# Editing a nanobody against a DUF1036 domain-containing protein

Target, a DUF1036 domain-containing protein or one domain of it: MLKFINQYPQKLAVTIMWYTPNCVDGGNWTKKGWWNLTPGQSAIVHGGDLSDVNRYWCYFAHAEDGAFWAGDVARQAPPRAFDWCEWTGSTDSTQIGYRIQDVGDHDDLNITLTS

Starting nanobody: QVQLQESGGGLVQAGGSLRLSCAASGRIVIIQAMGWYRQAPGKEREFVATILSVGSANYADSVKGRFTISRDNAKNTVYLQMNSLKPEDTAVYYCAAITGYYGPKRSGKESFIDYWGQGTQVTVSS

Predicted complex (target, then binder):
Amino acid sequence: MLKFINQYPQKLAVTIMWYTPNCVDGGNWTKKGWWNLTPGQSAIVHGGDLSDVNRYWCYFAHAEDGAFWAGDVARQAPPRAFDWCEWTGSTDSTQIGYRIQDVGDHDDLNITLTS
Amino acid sequence: QVQLQESGGGLVQAGGSLRLSCAASGRIVIIQAMGWYRQAPGKEREFVATILSVGSANYADSVKGRFTISRDNAKNTVYLQMNSLKPEDTAVYYCAAITGYYGPKRSGKESFIDYWGQGTQVTVSS
């Protein structure tokens, strides 16, 4: 299971991207969001064994105060809930940078978002 | 590398308006946040406004309600609409961008800025 824990003093929005070979847009990854976490809240964002899917998982998060947790893997994300193949976009989607998380051989991972 | 080019500065009377633009160009890079800082003569550079790629905007208290930041992601361009200008708004306005991945980053913190523009002068006469 992949779990996010909000230890930041603001509400967060989280999206993840994970390996799903032969996605319908010709890609091999699925991206999904948004999980909205109030301060102290946690959520399980993926319920399966992580290393059985892939060693590498991706996430992006942001807060309304301008804080963000990001990386350099560029993908489109919309301002609303979505469940898309990695290359899918819309007229109102924007580019975000996914961070790569190495989960190693673990089945479960907790990601704590803090200051 | 990213290049930031400001435009739209100039001389305006108090109570007037200006719209600043900043276009990002160069090597393809994820631009996580874009924004504006300003520096008046003899003062330290100060935060004005930022906007994340997802559209979340943040402002300095001194400009809230008067300035609006917006972003055209298709053009990698940020705008600052400045209304009800005061002589105290006179400064060189610098475009700023954050392109790396870190966390947490606050888009308004100057030490996190990866790229700066050359600046555009805004002068507000009484």

The site lay mainly on target strands spanning Phe60 to Ala74 and Thr94 to Arg99, with neighbouring loops. The nanobody reached it chiefly through its three binding loops, CDR1, CDR2 and CDR3, each of which touched target Phe68.

Every structure and binding outcome here came from prediction, and none was measured. Numbering runs sequentially along each chain, not by an antibody scheme, and residues belong to the binder unless identified as the target's.

## Design 1: Ile30Lys/Gln32Leu

Introduced into the binder, Ile30Lys/Gln32Leu gave a much lower predicted affinity. In CDR1, Ile30 had rested against target Asp72, Ala74 and Gly97, while Gln32 had touched target Phe68 and hydrogen-bonded to the backbone of target Gly71. The variant could not be placed reliably. Leucine cannot make that side-chain bond and lysine adds charge to a packing position, so either could have been responsible. The starting nanobody remained the working design.

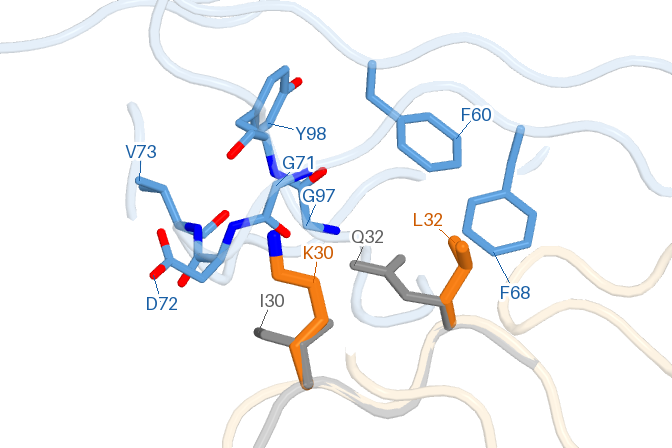
Ile30Lys/Gln32Leu laid onto the earlier pose, with old side chains gray, new ones orange and target residues, including Phe68, Gly71 and Asp72, blue. These views use one predicted model apiece and draw its polar contacts as dashes; only those that persist from model to model count as bonds in the text.

## Design 2: Asn58Trp/Lys105Ile

Relative to the working design, Asn58Trp/Lys105Ile was predicted to be about neutral for binding. Trp58 in CDR2 lay against target Asp65, as asparagine had. Ile105 in CDR3 kept both the packing and the backbone hydrogen bond with target Phe68, plausibly because neither needs lysine's charge. Elsewhere, the Tyr101 backbone gained a bond to target Arg99, and Ile98 left target Phe68. The edits were not kept.

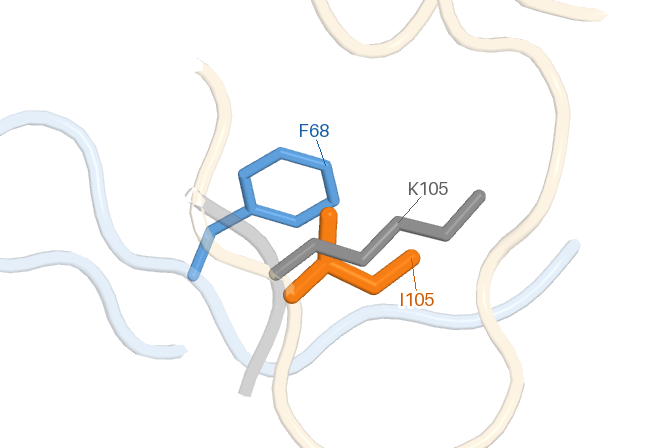
Lys105Ile beside target Phe68.

## Design 3: Leu52His/Asn58Lys/Gly100Phe/Lys105Ser

The computed outcome of Leu52His/Asn58Lys/Gly100Phe/Lys105Ser was a large loss of binding. Leu52 in CDR2 had covered target Gly66 and Phe68, Asn58 had met target Asp65, and Lys105 had held target Phe68. Gly100 had no lasting contact. No dependable complex emerged. Smaller or more polar groups around the target's aromatic ring may have hurt, but the four edits could not be separated.

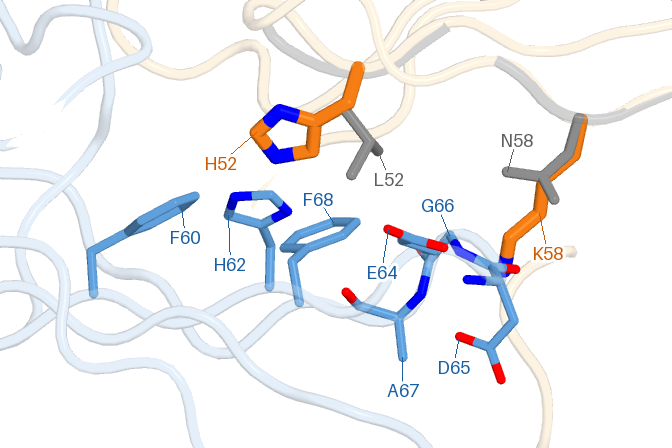
Leu52His and Asn58Lys laid onto the earlier pose, near target Asp65, Gly66 and Phe68.

## Design 4: Ser53His

For the Ser53His variant, the interface was predicted to bind far worse. Ser53 in CDR2 had hydrogen-bonded through its backbone to target Thr94 and through its hydroxyl to the backbone of target Gln95. This edit alone left the binding mode uncertain, suggesting that a ring was too bulky so near the target strand.

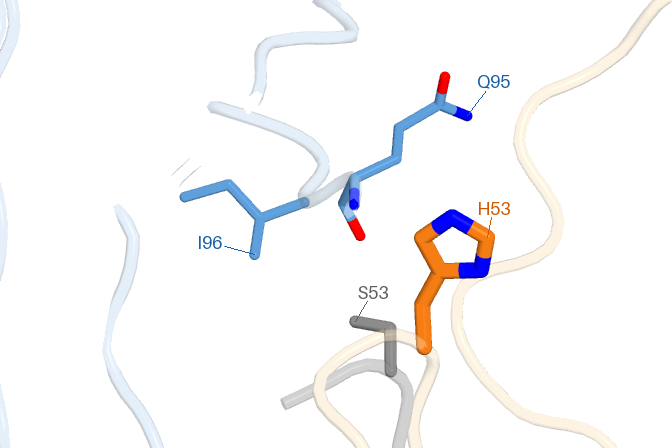
Ser53His beside target Gln95 and Ile96.

## Design 5: Ile30Leu/Tyr102His/Gly103Leu

With Ile30Leu/Tyr102His/Gly103Leu in the binder, modelled affinity was severely compromised. Ile30 had packed against the target, whereas Tyr102 and Gly103 in CDR3 had only grazed the area around target Trp69, Ala70 and Arg99. The variant found no convincing orientation. Altered branching at position 30 or lost glycine flexibility at 103 were both possible causes.

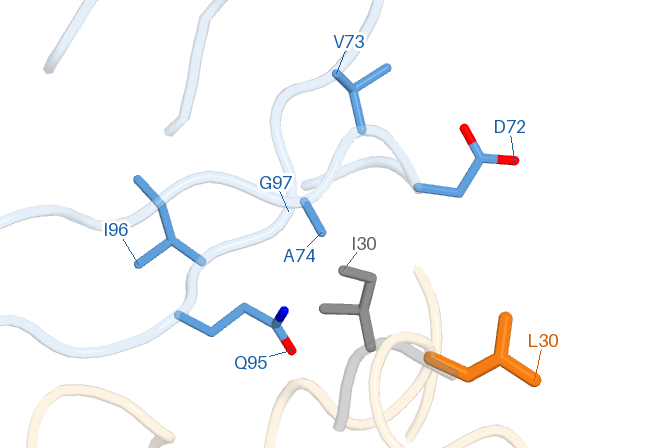
Ile30Leu laid onto the earlier pose, near target Asp72, Ala74 and Gly97.

## Design 6: Tyr101Lys

Tyr101Lys was predicted to benefit binding relative to the working design. The CDR3 tyrosine had only brushed target Ala70, Gly71 and Asp72, while lysine settled against the last two. A flexible, positive side chain probably suited this acidic spot, although no salt bridge appeared. This became the working design.

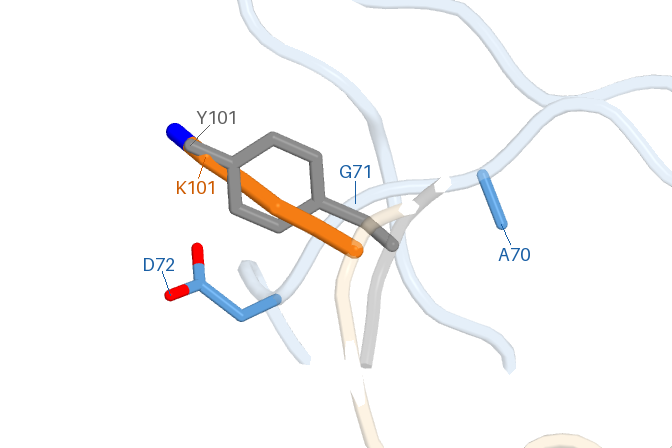
Tyr101Lys with target Ala70, Gly71 and Asp72.

## Design 7: Lys101Arg/Tyr102Glu/Pro104Ile/Lys105Arg

The predicted outcome of Lys101Arg/Tyr102Glu/Pro104Ile/Lys105Arg was a gain in binding. The contacts did not explain it. Position 101 stopped packing against target Gly71 and Asp72, position 104 left target Trp69 and Ser115, and position 105 lost its hold on target Phe68. All four new residues made only glancing contact, though Glu102 lay near target Arg99, a potentially favorable charge pairing. The four edits were carried forward together.

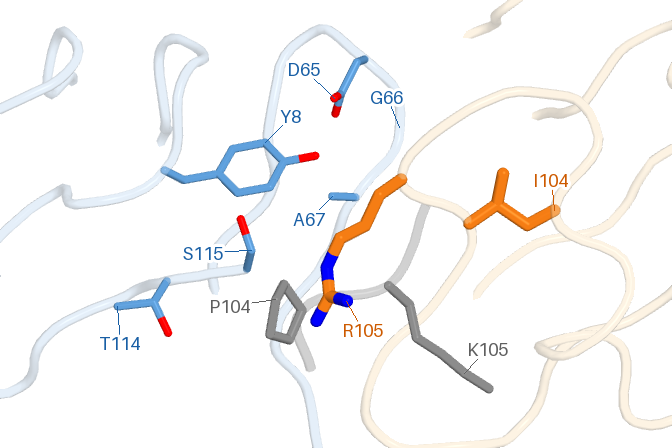
Pro104Ile and Lys105Arg near target Tyr8, Gly66, Ala67 and Ser115, with the old binder laid onto the new pose.

## Design 8: Ile30Arg/Gln32Leu/Arg101Lys

The Ile30Arg/Gln32Leu/Arg101Lys variant was expected to bind far worse. Arg30 gave up isoleucine's packing and only skimmed target Gln95. Leu32 lay against target Phe68 and Gln95 to Gly97 but lacked the bond to target Gly71, and Lys101 made little contact. The binder also shifted, parting Val54 from target Phe60 and Ile98 from target Phe68, which suggested damage beyond the edited positions. Design 7 remained the working design.

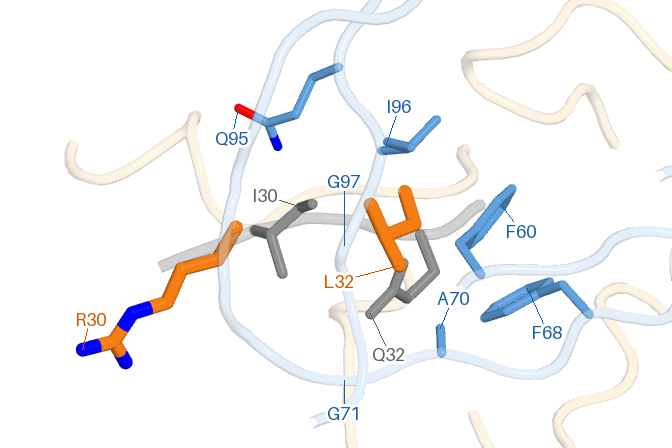
Gln32Leu and Ile30Arg with target Phe68, Gly71 and Gln95 to Gly97.

## Design 9: Ile30Arg

Introduced alone, Ile30Arg sharply reduced predicted affinity. Arginine exchanged the packing against target Asp72, Ala74 and Gly97 for a salt bridge to that aspartate. Its neighbours adjusted: the Val29 backbone bonded to target Gln95, while Gln32 met target Ile96 and moved its hydrogen bond from target Gly71 to Gly97. The charge pair apparently could not replace the fit of a compact hydrophobic side chain.

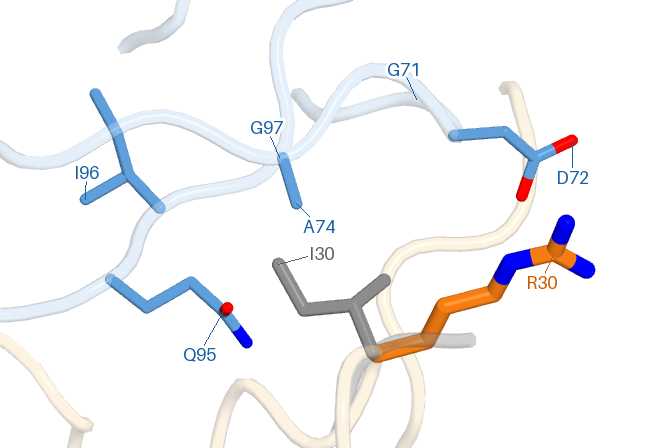
Ile30Arg among target Asp72, Ala74 and Gly97.

## Design 10: Gly103Gln

Against the working design, Gly103Gln was computed to be strongly detrimental to binding. Glycine had scarcely reached target Phe68, whereas glutamine made a backbone-to-backbone bond with target Ala70 and leaned on target Arg99. These added contacts did not account for the loss. CDR3 may have needed a backbone shape that glycine adopts more easily.

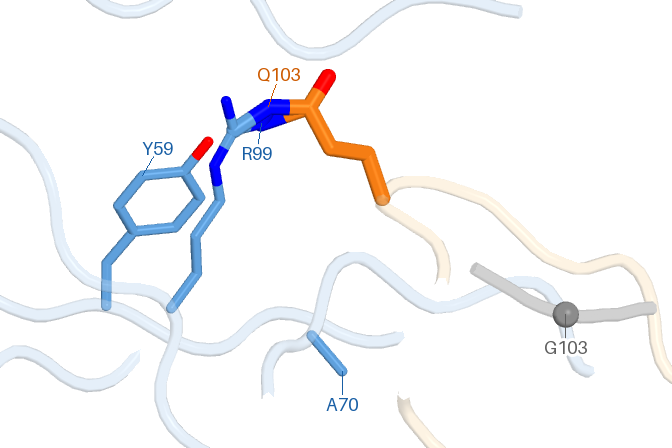
Gly103Gln near target Tyr59, Ala70 and Arg99, with the old binder laid onto the new pose.

## Design 11: Val54Asp/Gly100Val

The modelled result of Val54Asp/Gly100Val was a large loss of binding. Val54 in CDR2 had sat against target Phe60 and His62, and Gly100 had no stable partner. The variant's placement was unreliable. Pressing a carboxylate against those rings would probably strip it of water at a high cost, though valine at 100 might also have constrained CDR3.

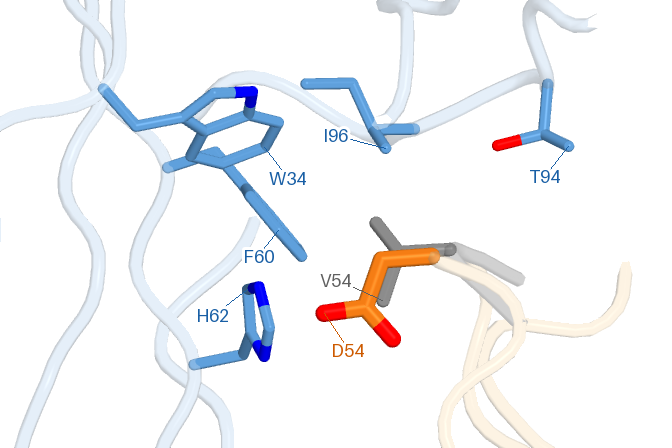
Val54Asp laid onto the earlier pose, near target Trp34, Phe60 and His62.

## Design 12: Leu52Phe/Ile104Asp

For Leu52Phe/Ile104Asp, the predicted interface bound much more poorly. Leu52 had fitted against target His62, Gly66 and Phe68, and Ile104 had lightly touched the last of these. No trustworthy arrangement was found. Phenylalanine may have crowded the space, or aspartate may have been unwelcome beside a nonpolar surface.

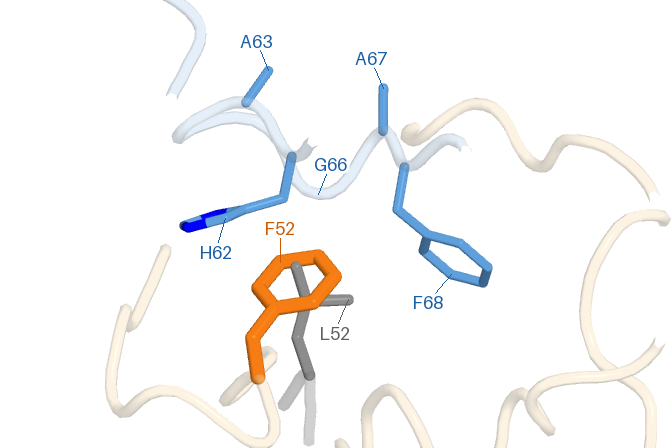
Leu52Phe with target His62, Gly66 and Phe68.

## Design 13: Ser56Thr/Arg101Lys

Placed in the binder, Ser56Thr/Arg101Lys gave a greatly improved predicted affinity. In CDR2, Thr56 packed against target Glu64, which serine, one methyl group smaller, had hardly reached. Arg101 had only grazed target Ala70, but the Lys101 backbone hydrogen-bonded to that residue's backbone and to target Arg99. Leu52 lost contact with target His62. Closer packing and a better-seated CDR3 could both have contributed. This became the working design.

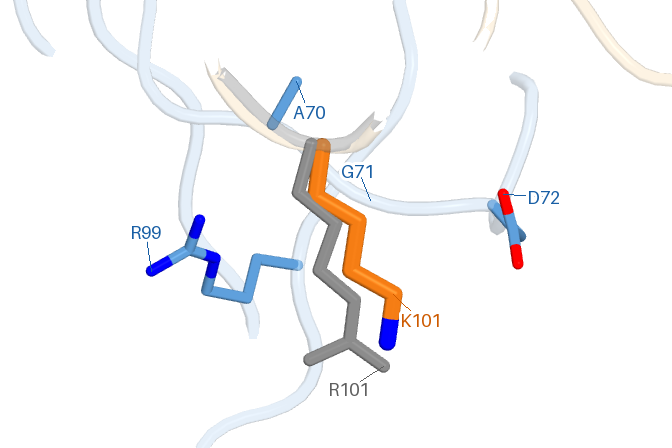
Arg101Lys with target Ala70, Gly71, Asp72 and Arg99.

## Design 14: Ile30Arg

Relative to the new working design, Ile30Arg was predicted to be highly detrimental to binding. Here Ile30 had rested on target Gln95 and Ile96. Arginine again formed a salt bridge with target Asp72, and Val29 and Gln32 rearranged as in design 9. The repeat strengthened the inference that this position favored nonpolar packing over charge pairing.

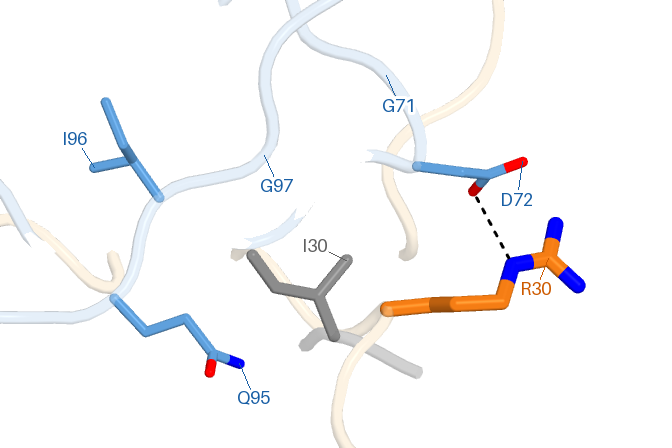
Ile30Arg near target Asp72, Gln95 and Ile96.

## Design 15: Gln32Phe/Ala33Tyr/Leu52Phe/Val54Met

The expected outcome of Gln32Phe/Ala33Tyr/Leu52Phe/Val54Met was a steep loss of binding. Gln32, Leu52 and, marginally, Ala33 had touched target Phe68, with Val54 against target Phe60 and His62. No credible complex was obtained. Every edit added bulk, so crowding was plausible, and Phe32 could not supply glutamine's bond to target Gly71.

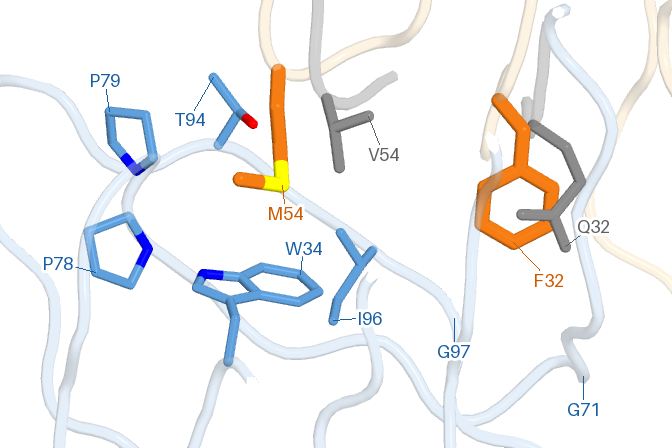
Val54Met and Gln32Phe with target Trp34, Gly71, Ile96 and Gly97.

## Design 16: Ser53Asn/Ser111Glu

For the Ser53Asn/Ser111Glu variant, the interface was predicted to bind worse. Asn53 preserved serine's bonds to target Thr94 and Gln95, and position 111 in CDR3 had no steady contact before or after. Ile30 gained packing against target Ala74 and Gly100 a backbone bond with target Asp72, but Glu102 also came near that aspartate. Repulsion between the two acids may have outweighed the gains.

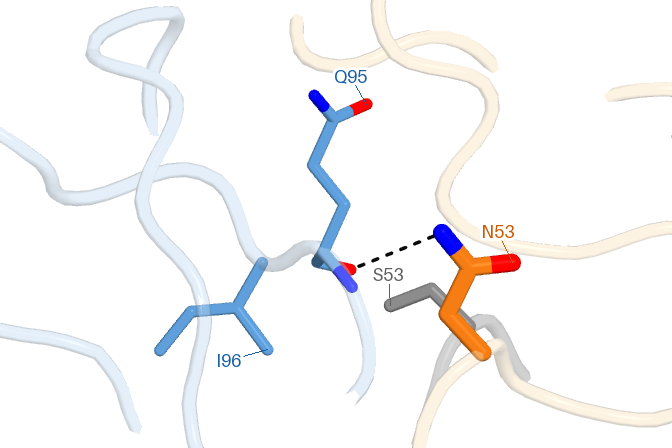
Ser53Asn beside target Gln95 and Ile96.

## Design 17: Val29Asp/Gln32Leu/Glu102Asp

Introducing Val29Asp/Gln32Leu/Glu102Asp gave a far weaker computed affinity. In CDR1, position 29 traded packing against target Asp72 for a backbone bond to target Gln95. Leu32 touched target Phe68, Ile96 and Gly97 without glutamine's hydrogen bond, and Ile30 left target Gln95 and Ile96. The shorter Asp102 lost the packing and salt bridge that Glu102 had by then formed with target Arg99. Any of these losses could have mattered. Design 13 remained the working design.

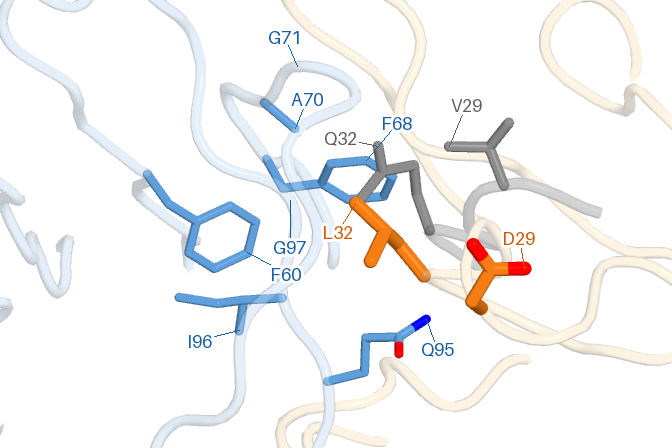
Gln32Leu and Val29Asp with target Phe68, Gly71 and Gln95 to Gly97.

## Design 18: Val29Asp/Ser53Asn/Ser107Pro

Compared with the working design, Val29Asp/Ser53Asn/Ser107Pro was predicted to be beneficial for binding. Pro107 in CDR3 lay against target Gly66 and Phe68, where serine had lacked a steady contact. Asn53 kept the existing bonds, and Asp29 left target Asp72 to skim target Ala74 and Gln95. Ile30 lost its packing, while Gln32 gained target Ala70 and Ile96 and switched its hydrogen bond to the target Gly97 backbone. Proline's rigid, nonpolar ring was a plausible source of the gain, but it was never tested alone. All three edits were kept.

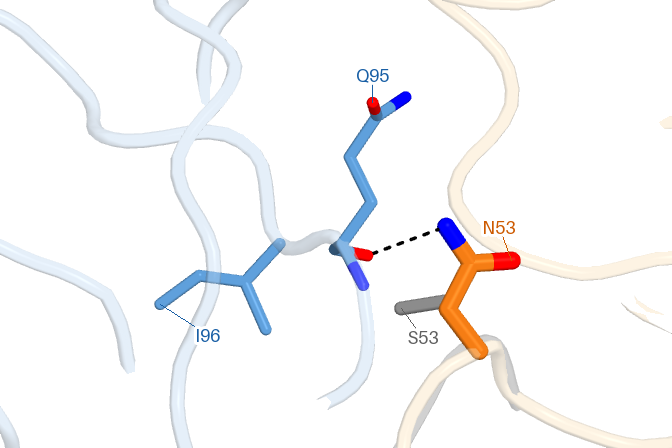
Ser53Asn with target Gln95 and Ile96.

## The final design and what the target favored

Design 18 was the best overall, with a confidently modelled interface and far better predicted binding than the start. It carried Val29Asp/Ser53Asn/Ser56Thr/Tyr101Lys/Tyr102Glu/Pro104Ile/Lys105Arg/Ser107Pro.

Final sequence: QVQLQESGGGLVQAGGSLRLSCAASGRIDIIQAMGWYRQAPGKEREFVATILNVGTANYADSVKGRFTISRDNAKNTVYLQMNSLKPEDTAVYYCAAITGKEGIRRPGKESFIDYWGQGTQVTVSS

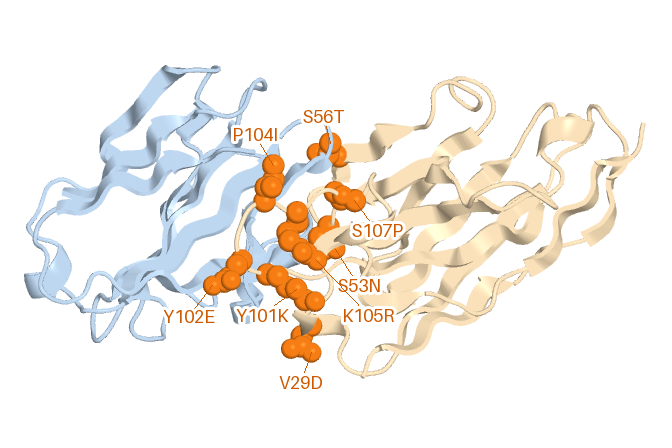
The final complex, with the target pale blue, the binder pale orange and side chains that differ from the start as orange spheres.

The predictions favored a binder that surrounded target Phe68, here with Gln32, Leu52, Ile98, Arg105 and Pro107. Medium-sized aliphatic side chains covered the nearby aromatic patches, with Val54 on target Phe60 and His62, and Ile104 on target Tyr8 and Trp69. Thr56 and Asn58 met target Glu64 and Asp65, and Arg106 bonded to target Tyr8.

They also favored hydrogen bonds involving backbone. Glutamine at 32 and serine or asparagine at 53 reached the target's main chain, while the backbones of Lys101, Gly103 and Arg105 engaged target Ala70, Arg99 and Phe68. Lysine was preferred to tyrosine at 101.

The clearest things to avoid, each tested alone, were arginine at 30, histidine at 53 and glutamine at 103. Every design that replaced Ile30 fared much worse, even though that residue was not among the final contacts. The same held for replacing Gln32, Leu52, Val54 or Gly100, although those edits came only in combination. On this surface, the predictions favored keeping compact side chains and loop glycines over adding bulk or charge where the fit was already close.